The starting design was a 92-residue minibinder that lay against a bacterial GrpB family protein, making contact through its first two helices and the loop between them. Nothing here was measured: every structure and outcome came from a structure prediction model.

Target sequence: MKIIIEPANPSWPDDFQRLKPQLLALSPPGAYAHHIGSTAVPGLAAKDIIDIQITVDDLTQVDPAGFLATGHRQSEHTSDHCPPGMDLAPHDLAKLLFVATTPRRAHIHIRQRGAFNQQFPLLMRDYLRAHPVTTGAYELIKQRLAGFFPEDQDAYYDIKDPVFDIIHDGAREWAERTNWKEPQPD

Starting binder sequence: SEEQEELFEKLLDNFNEADFAVAPYPDDPEYVKVRAEFFEVAKEAYRKFERGEDISEELEKMRELMNRARELLRKNPDAEEALKILNSGKEL

The predicted pose of the binder on its target:
């Protein structure tokens, strides 16, 4: 329950790769995976939790029994937040979230191909990989939040989420300038 | 039953830990097939248990698939740690 920001660990990409085959075996045919979040950005300090995005064509085709059978807990969160100032339809924010603890702590985000919330984390990852000043500032913000709110997940995310929205606004302009496309599955 | 639930969880935890240790490079298509079959059986066991049904058949299939995994991993020198983990569950 305590929020701990750890130095970047070069094994985080390997941990993603070790989790991927099981998660895809539990997913509908045609699903694919990306390593997302701070652990997918080289050099970025983060919580020691692997964020994995599974992209599916249709969330209703996901059978939660497989994830539950493997000891993963299903989160109550079935929607991502809508960034302030945007008016997004429910299908652009819908998700399933599973929390894994063993053998490796992970958050498994299942989102629909092409939805706003499916594209958002991919763009953010690629943007942070390409923008070391933004990444450094983001790192410092996370470390300060963990220092001020080590036992308060709600306060931590209440502030971190709009920080993502600020960074994402710049990332969207970058995506337009560079003609960014969804990266190949990881 | 409580005994079946406990055994299911132990088999599943043992296989999960071993499978994590064999990744990211199970190049063997036969192992990939065993992984897929194992999780399909585990999913069915979970559903049947939630309905109050007996899962003896599924538990036996899980054991059989774990034995197949051990056979395949013995042939793979890069899977030494995974095989060690899987063998620790042999008496389950």
């Amino acid at each position: 329950m305590k929020i701990i920001i750890e130095p970047a660990n070069p094994s985080w990409p390997d941990d993603f790769q070790r989790l991927k085959p099981q998660l895809l075996a539990l997913s509908p045919p045609g699903a694919y995976a990306h390593h997302i979040g701070s652990t997918a950005v080289p050099g970025l300090a983060a919580k020691d939790i692997i964020d994995i995005q599974i992209t599916v064509d249709d969330l209703t085709q996901v059978d939660p029994a497989g994830f539950l059978a493997t000891g993963h807990r299903q989160s109550e969160h079935t929607s991502d937040h809508c960034p302030p100032g945007m008016d997004l339809a429910p299908h652009d924010l819908a998700k399933l979230l599973f929390v894994a603890t063993t053998p490796r702590r992970a958050h498994i985000h299942i989102r629909q191909r092409g939805a706003f919330n499916q594209q958002f984390p991919l763009l953010m990852r690629d943007y942070l990989r390409a923008h070391p000043v933004t990444t450094g500032a983001y790192e410092l913000i996370k470390q300060r939040l963990a220092g001020f709110f080590p036992e308060d997940q709600d306060a931590y995310y209440d502030i971190k989420d709009p920080v993502f929205d600020i960074i994402h606004d710049g990332a969207r302009e970058w995506a337009e300038r560079t003609n960014w496309k969804e990266p190949q599955p990881d | 039953s409580e005994e079946q639930e406990e055994l299911f969880e132990k088999l599943l935890d043992n296989f999960n830990e071993a499978d994590f240790a064999v990744a990211p490079y199970p190049d063997d298509p036969e192992y990939v097939k065993v992984r897929a079959e194992f999780f399909e059986v585990a999913k069915e066991a979970y559903r049947k248990f939630e309905r109050g049904e007996d899962i003896s058949e599924e538990l036996e299939k899980m054991r059989e698939l774990m034995n197949r995994a051990r056979e395949l991993l013995r042939k793979n020198p890069d899977a030494e740690e995974a095989l060690k983990i899987l063998n620790s569950g042999k008496e389950l």

On the binder's first helix, L12 rested on the target's A69 and T70, and N16 hydrogen-bonded to the target's Q22. The binder's F20 lay against the target's R18, L19, P103 and R104. That same R18 made hydrogen bonds to the binder's backbone at F20, A21 and the loop residue A23, while the binder's P24 leaned on the target's Q17 and R18.

Along the binder's second helix, R35 met the target's P21, and F39 covered its Q22, L26 and T70. Farther on, the binder's K43 and Y46 sat over the target helix running from A65 to A69, and R47 formed a salt bridge with the target's D63. This design was the current lead as editing began.

## Design 1: E17I

The edit E17I, in the binder's first helix, ranked far lower than the current lead. The glutamate had only grazed the target's P103, yet with isoleucine the model could no longer place the binder reliably. So faint a contact does not explain the drop, though a greasy, branched side chain may be poorly suited to the edge of this interface.

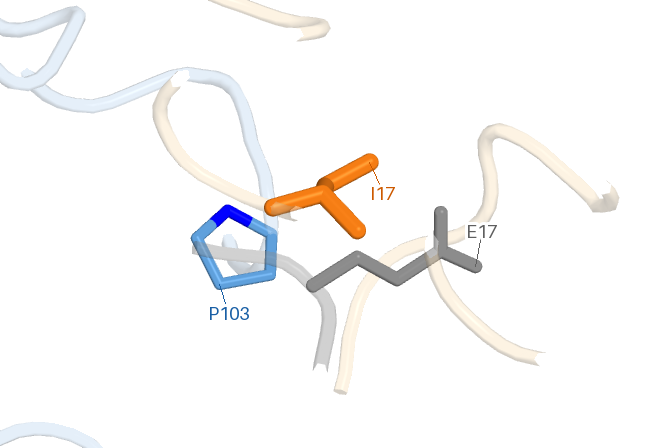
E17I beside the target's P103, with the old side chain in gray, the new one in orange and the target's residues in blue. Throughout, dashed lines are the polar contacts of just the one model drawn; the text goes by what most predictions agree on, which may be fewer bonds.

## Design 2: A23E

Changing the binder's loop with A23E also ranked far lower. Alanine had nestled against the target's R18 and hydrogen-bonded to it through the backbone; with glutamate, the binding mode became uncertain. An acid beside an arginine sounds attractive, but this close approach may leave little room for a long, charged side chain.

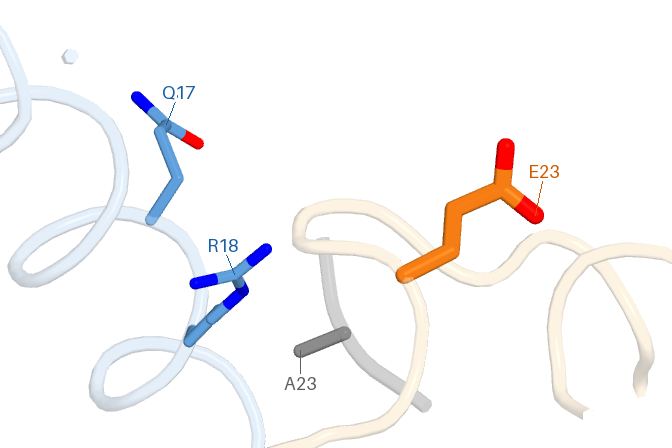
A23E with the target's Q17 and R18.

## Design 3: L12Y and R47Q

With L12Y in the first helix and R47Q in the second, the design fell far down the ranking. No dependable arrangement emerged. Tyrosine put a bulky ring where leucine had fitted against the target's A69 and T70, and glutamine removed the charge that had paired with its D63. Either could have been responsible.

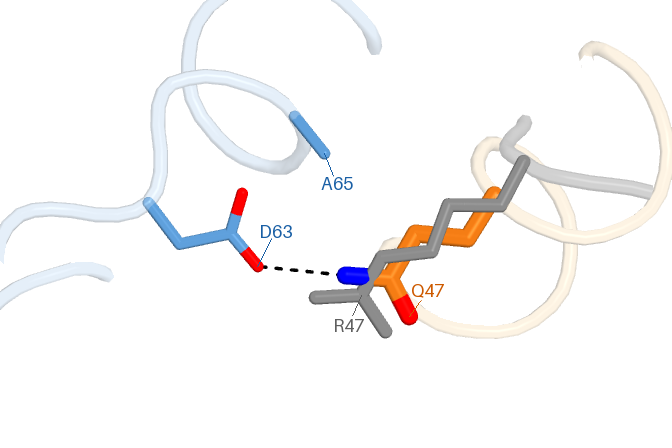
R47Q with the target's D63 and A65.

## Design 4: F20N and E40R

Next came F20N in the first helix and E40R in the second, which together ranked far lower. The model was unsure where this binder belonged. Its E40 had merely brushed the target's A25, whereas F20 had filled the space among the target's R18, L19, P103 and R104. Trading that ring for a small polar amide seemed the likelier cause, although the pair could not be separated.

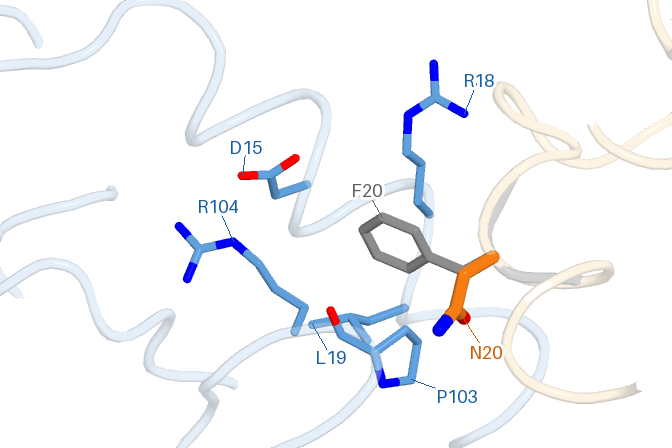
F20N, laid onto the earlier design's pose, with the target's D15, R18, L19, P103 and R104.

## Design 5: A23S

The loop edit A23S ranked about level with the current lead, which stayed in place. Like alanine, serine sat against the target's R18 and kept the backbone hydrogen bond. Its hydroxyl added no new interaction, but the position apparently tolerated another small, uncharged residue.

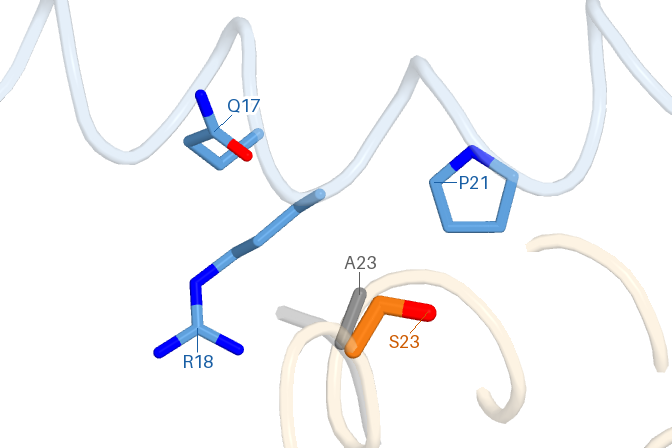
A23S with the target's Q17, R18 and P21.

## Design 6: F20Y and A23E

Combining F20Y in the first helix with A23E in the loop gave a lower-ranking design. Both original residues had gripped the target's R18, and the variant had no trustworthy placement. Tyrosine keeps the aromatic ring while adding a hydroxyl, but since A23E had already ranked far lower alone, this said little about tyrosine itself.

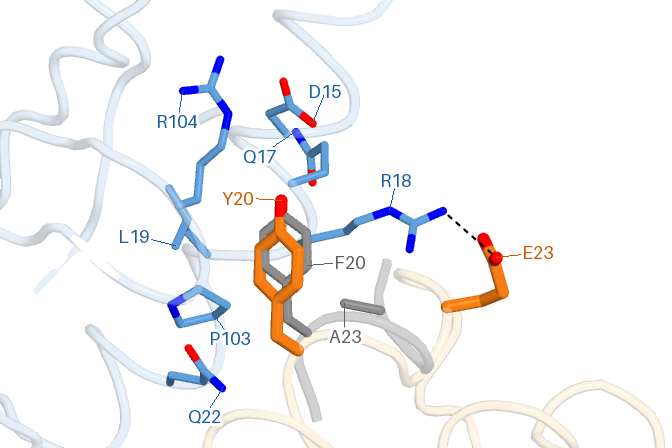
F20Y and A23E with nearby target residues, including R18, L19, P103 and R104.

## Design 7: L12M and E17K

Two edits in the first helix, L12M and E17K, ranked far higher and were carried forward as the current lead. Methionine covered the target's A69 and T70 just as leucine had, and lysine lightly touched its T102 as well as P103. Such similar contacts do not account for the gain. Flexible methionine may have settled better onto the small side chains, or the charge reversal may have helped, but neither edit was tested alone.

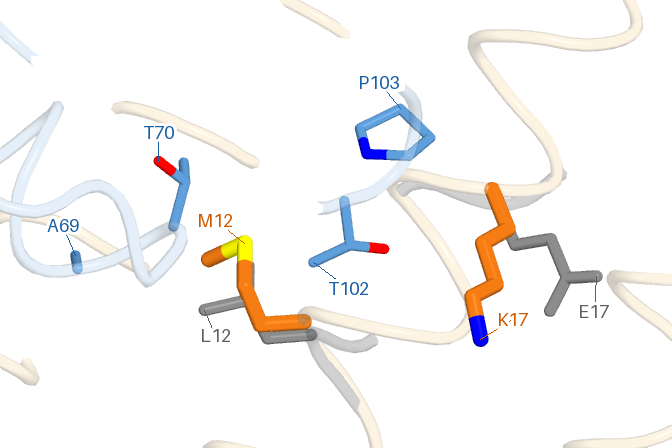
L12M and E17K with the target's A69, T70, T102 and P103.

## Design 8: A23D and K43E

A far lower rank followed A23D in the loop and K43E in the second helix. Alanine had been lying against the target's R18 and P21; aspartate kept only a glancing touch on R18 and lost the backbone hydrogen bond. The new glutamate still met the target's G66, but left A65 and brought a negative charge close to D63. Both a loosened loop and charge repulsion plausibly contributed.

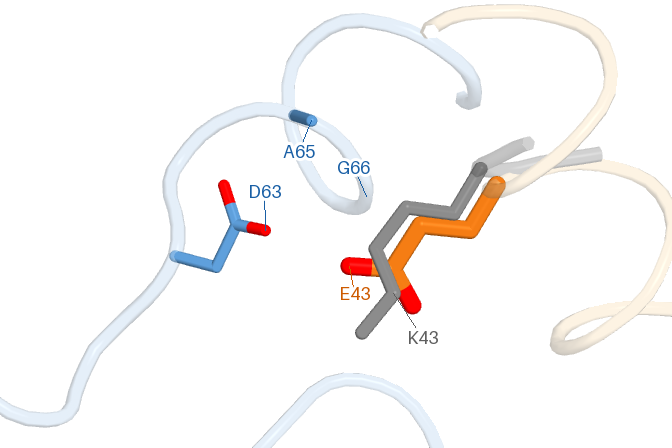
K43E with the target's D63, A65 and G66.

## Design 9: R35K

The second-helix edit R35K ranked far lower. Arginine had rested on the target's P21, while lysine found no lasting contact, and elsewhere the binder's M12 came away from the target's A69. Because the charge was unchanged, the loss suggested that shape mattered here, perhaps the way arginine's broad, flat end can lie against a proline.

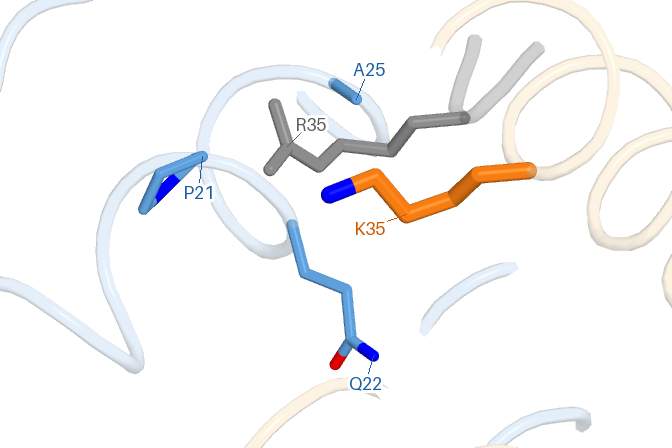
R35K with the target's P21, Q22 and A25.

## Design 10: K43R

K43R, farther along the same helix, ranked higher and became the current lead. Arginine preserved lysine's contacts with the target's A65 and G66 and added a salt bridge to its D63, which the binder's R47 had engaged from the start. That extra charge pairing probably outweighed the loss of contact between the binder's F39 and the target's T70.

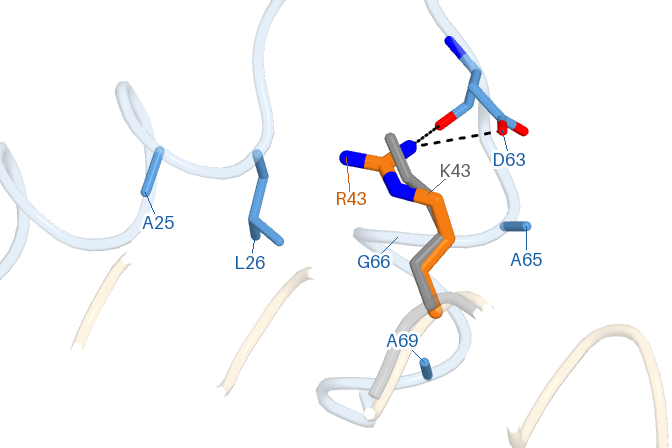
K43R with nearby target residues, including D63, A65 and G66.

## Design 11: V22Y and F39V

Pairing V22Y at the end of the first helix with F39V in the second raised the rank, and both edits joined the current lead. The binder's V22 had made no persistent contact, and tyrosine just reached the target's R18. At position 39, valine retained the target's Q22 and L26 and picked up A25, while the binder's R35 gained contact with Q22. A smaller side chain may have let the helices sit closer, though the tyrosine could share the credit.

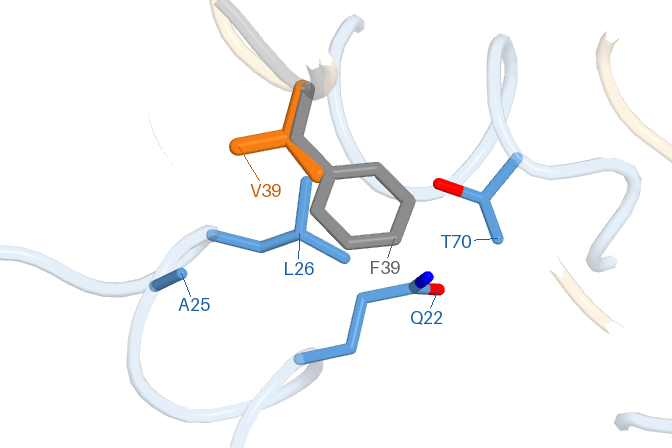
F39V with the target's Q22, A25, L26 and T70.

## Design 12: P24K and R35E

The design carrying P24K in the loop and R35E in the second helix ranked lower. Lysine still lay on the target's R18, and glutamate still met its P21 and Q22, so the contacts offered no explanation. Giving up proline may have made the loop less rigid, and it put a positive charge beside R18, but the reversed charge at position 35 could also have mattered.

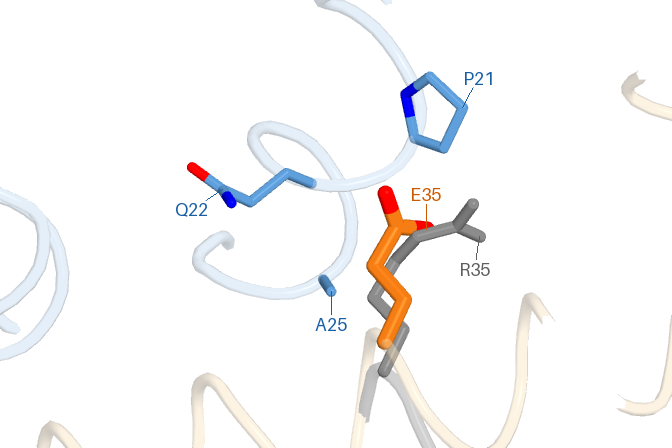
R35E with the target's P21, Q22 and A25.

## Design 13: N16Q and R43W

N16Q in the first helix and R43W in the second sent the rank far lower. Asparagine had hydrogen-bonded to both the target's Q22 and the backbone of its T70; the longer glutamine kept only the latter bond. Tryptophan spread over the target's L26, D63, A65 and G66 and hydrogen-bonded to D63, but gave up arginine's salt bridge and its bond to the L26 backbone. The binder's R35 and V39 also lost the target's Q22. Broad coverage apparently could not make up for these combined losses.

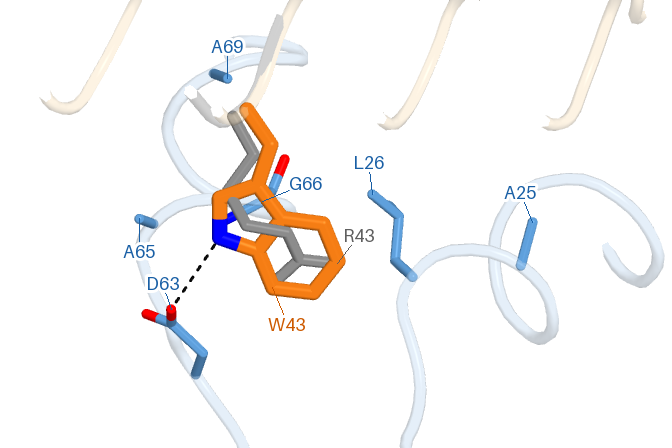
R43W with nearby target residues, including L26, D63, A65 and G66.

## Design 14: F20R

On its own, F20R in the first helix ranked far lower. Phenylalanine had been surrounded by the target's D15, R18, L19, P103 and R104, and arginine left the model without a convincing complex. Despite the nearby aspartate, a positive charge between two target arginines was probably unwelcome. As with F20N, the hydrophobic ring was also gone.

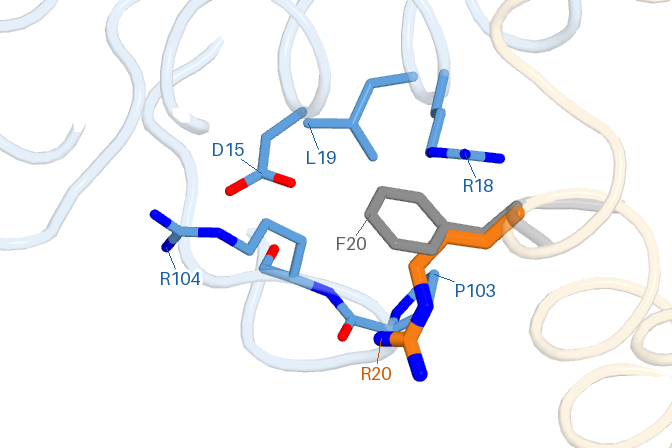
F20R, laid onto the earlier design's pose, with the target's D15, R18, L19, P103 and R104.

## Design 15: M12A and R47F

Together, M12A in the first helix and R47F in the second ranked far below the current lead. Alanine scarcely reached the target's A69 and no longer met T70, while phenylalanine lost the salt bridge to D63 and found no stable partner. Each edit weakened a different part of the interface, so their shares were unclear.

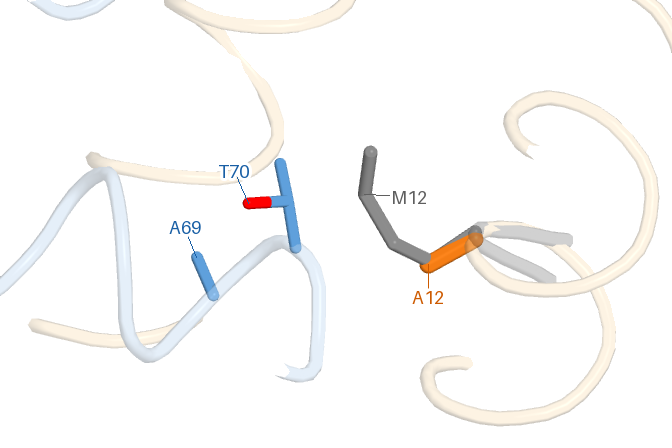
M12A with the target's A69 and T70.

## Design 16: F8H and P24L

F8H in the first helix, made with P24L in the loop, produced a far lower rank. The binder's F8 had rested on the target's A69 and its P24 on R18, but the variant could not be positioned with confidence. Histidine is more polar than phenylalanine, and leucine lacks proline's backbone constraint; either difference might have unsettled the fit.

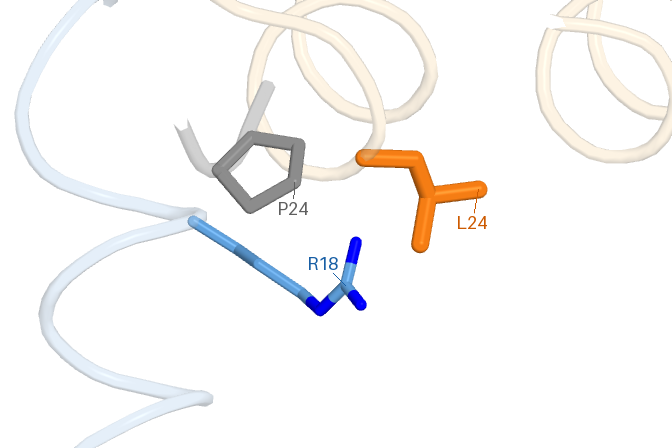
P24L, laid onto the earlier design's pose, with the target's R18.

## Design 17: R43Y

The second-helix edit R43Y ranked lower. Tyrosine hydrogen-bonded to the target's D63 and lay against D63 and A65, but the salt bridge, the G66 contact and the bond to the L26 backbone disappeared. The binder's M12 also slipped off the target's A69. As with tryptophan, a neutral hydrogen bond seemed a poor substitute for arginine's charge and reach.

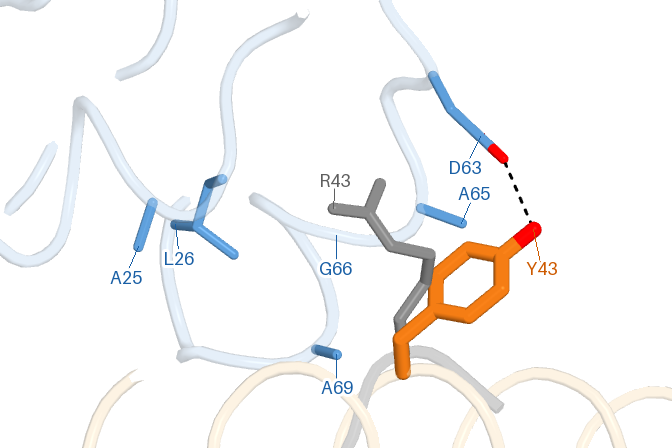
R43Y with nearby target residues, including L26, D63, A65 and G66.

## What the predictions favored

The best design overall was design 11, carrying L12M, E17K, V22Y, F39V and K43R. It ranked far higher than the start, and its interface was predicted with confidence.

Final binder sequence: SEEQEELFEKLMDNFNKADFAYAPYPDDPEYVKVRAEFVEVAREAYRKFERGEDISEELEKMRELMNRARELLRKNPDAEEALKILNSGKEL

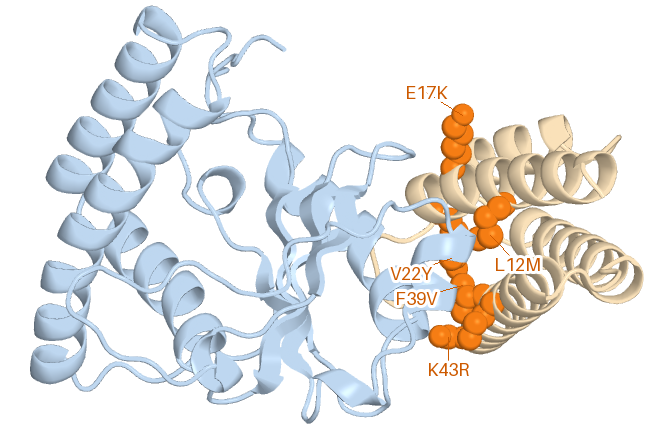
The whole final complex, with the target in pale blue, the binder in pale orange and the side chains that differ from the start as orange spheres.

Around the target's R18, the predictions favored a hydrophobic aromatic ring at binder position 20, backbone hydrogen bonds from positions 20 and 21, and a small, uncharged residue at 23. Proline at 24 was worth keeping, though it was only ever changed alongside another edit.

At the target's D63, they favored positive charge, with arginine at binder position 43 preferred over lysine or tyrosine, and another arginine at 47. Over the target's A69 and its neighbors, the best design used F8, M12 and Y46 as hydrophobic cover. Along the target helix from P21 to L26, it used R35 and a compact V39, with the binder's N16 bridging the target's Q22 and T70. The binder's K17 and Y22 sat at the margins, and their individual value remained unknown.

The clearest things to avoid, by these predictions, were isoleucine at binder position 17, arginine at 20, glutamate at 23 and lysine at 35. Paired edits also warned against acids near the target's D63, giving up either salt bridge to it, and making binder position 12 much smaller or bulkier.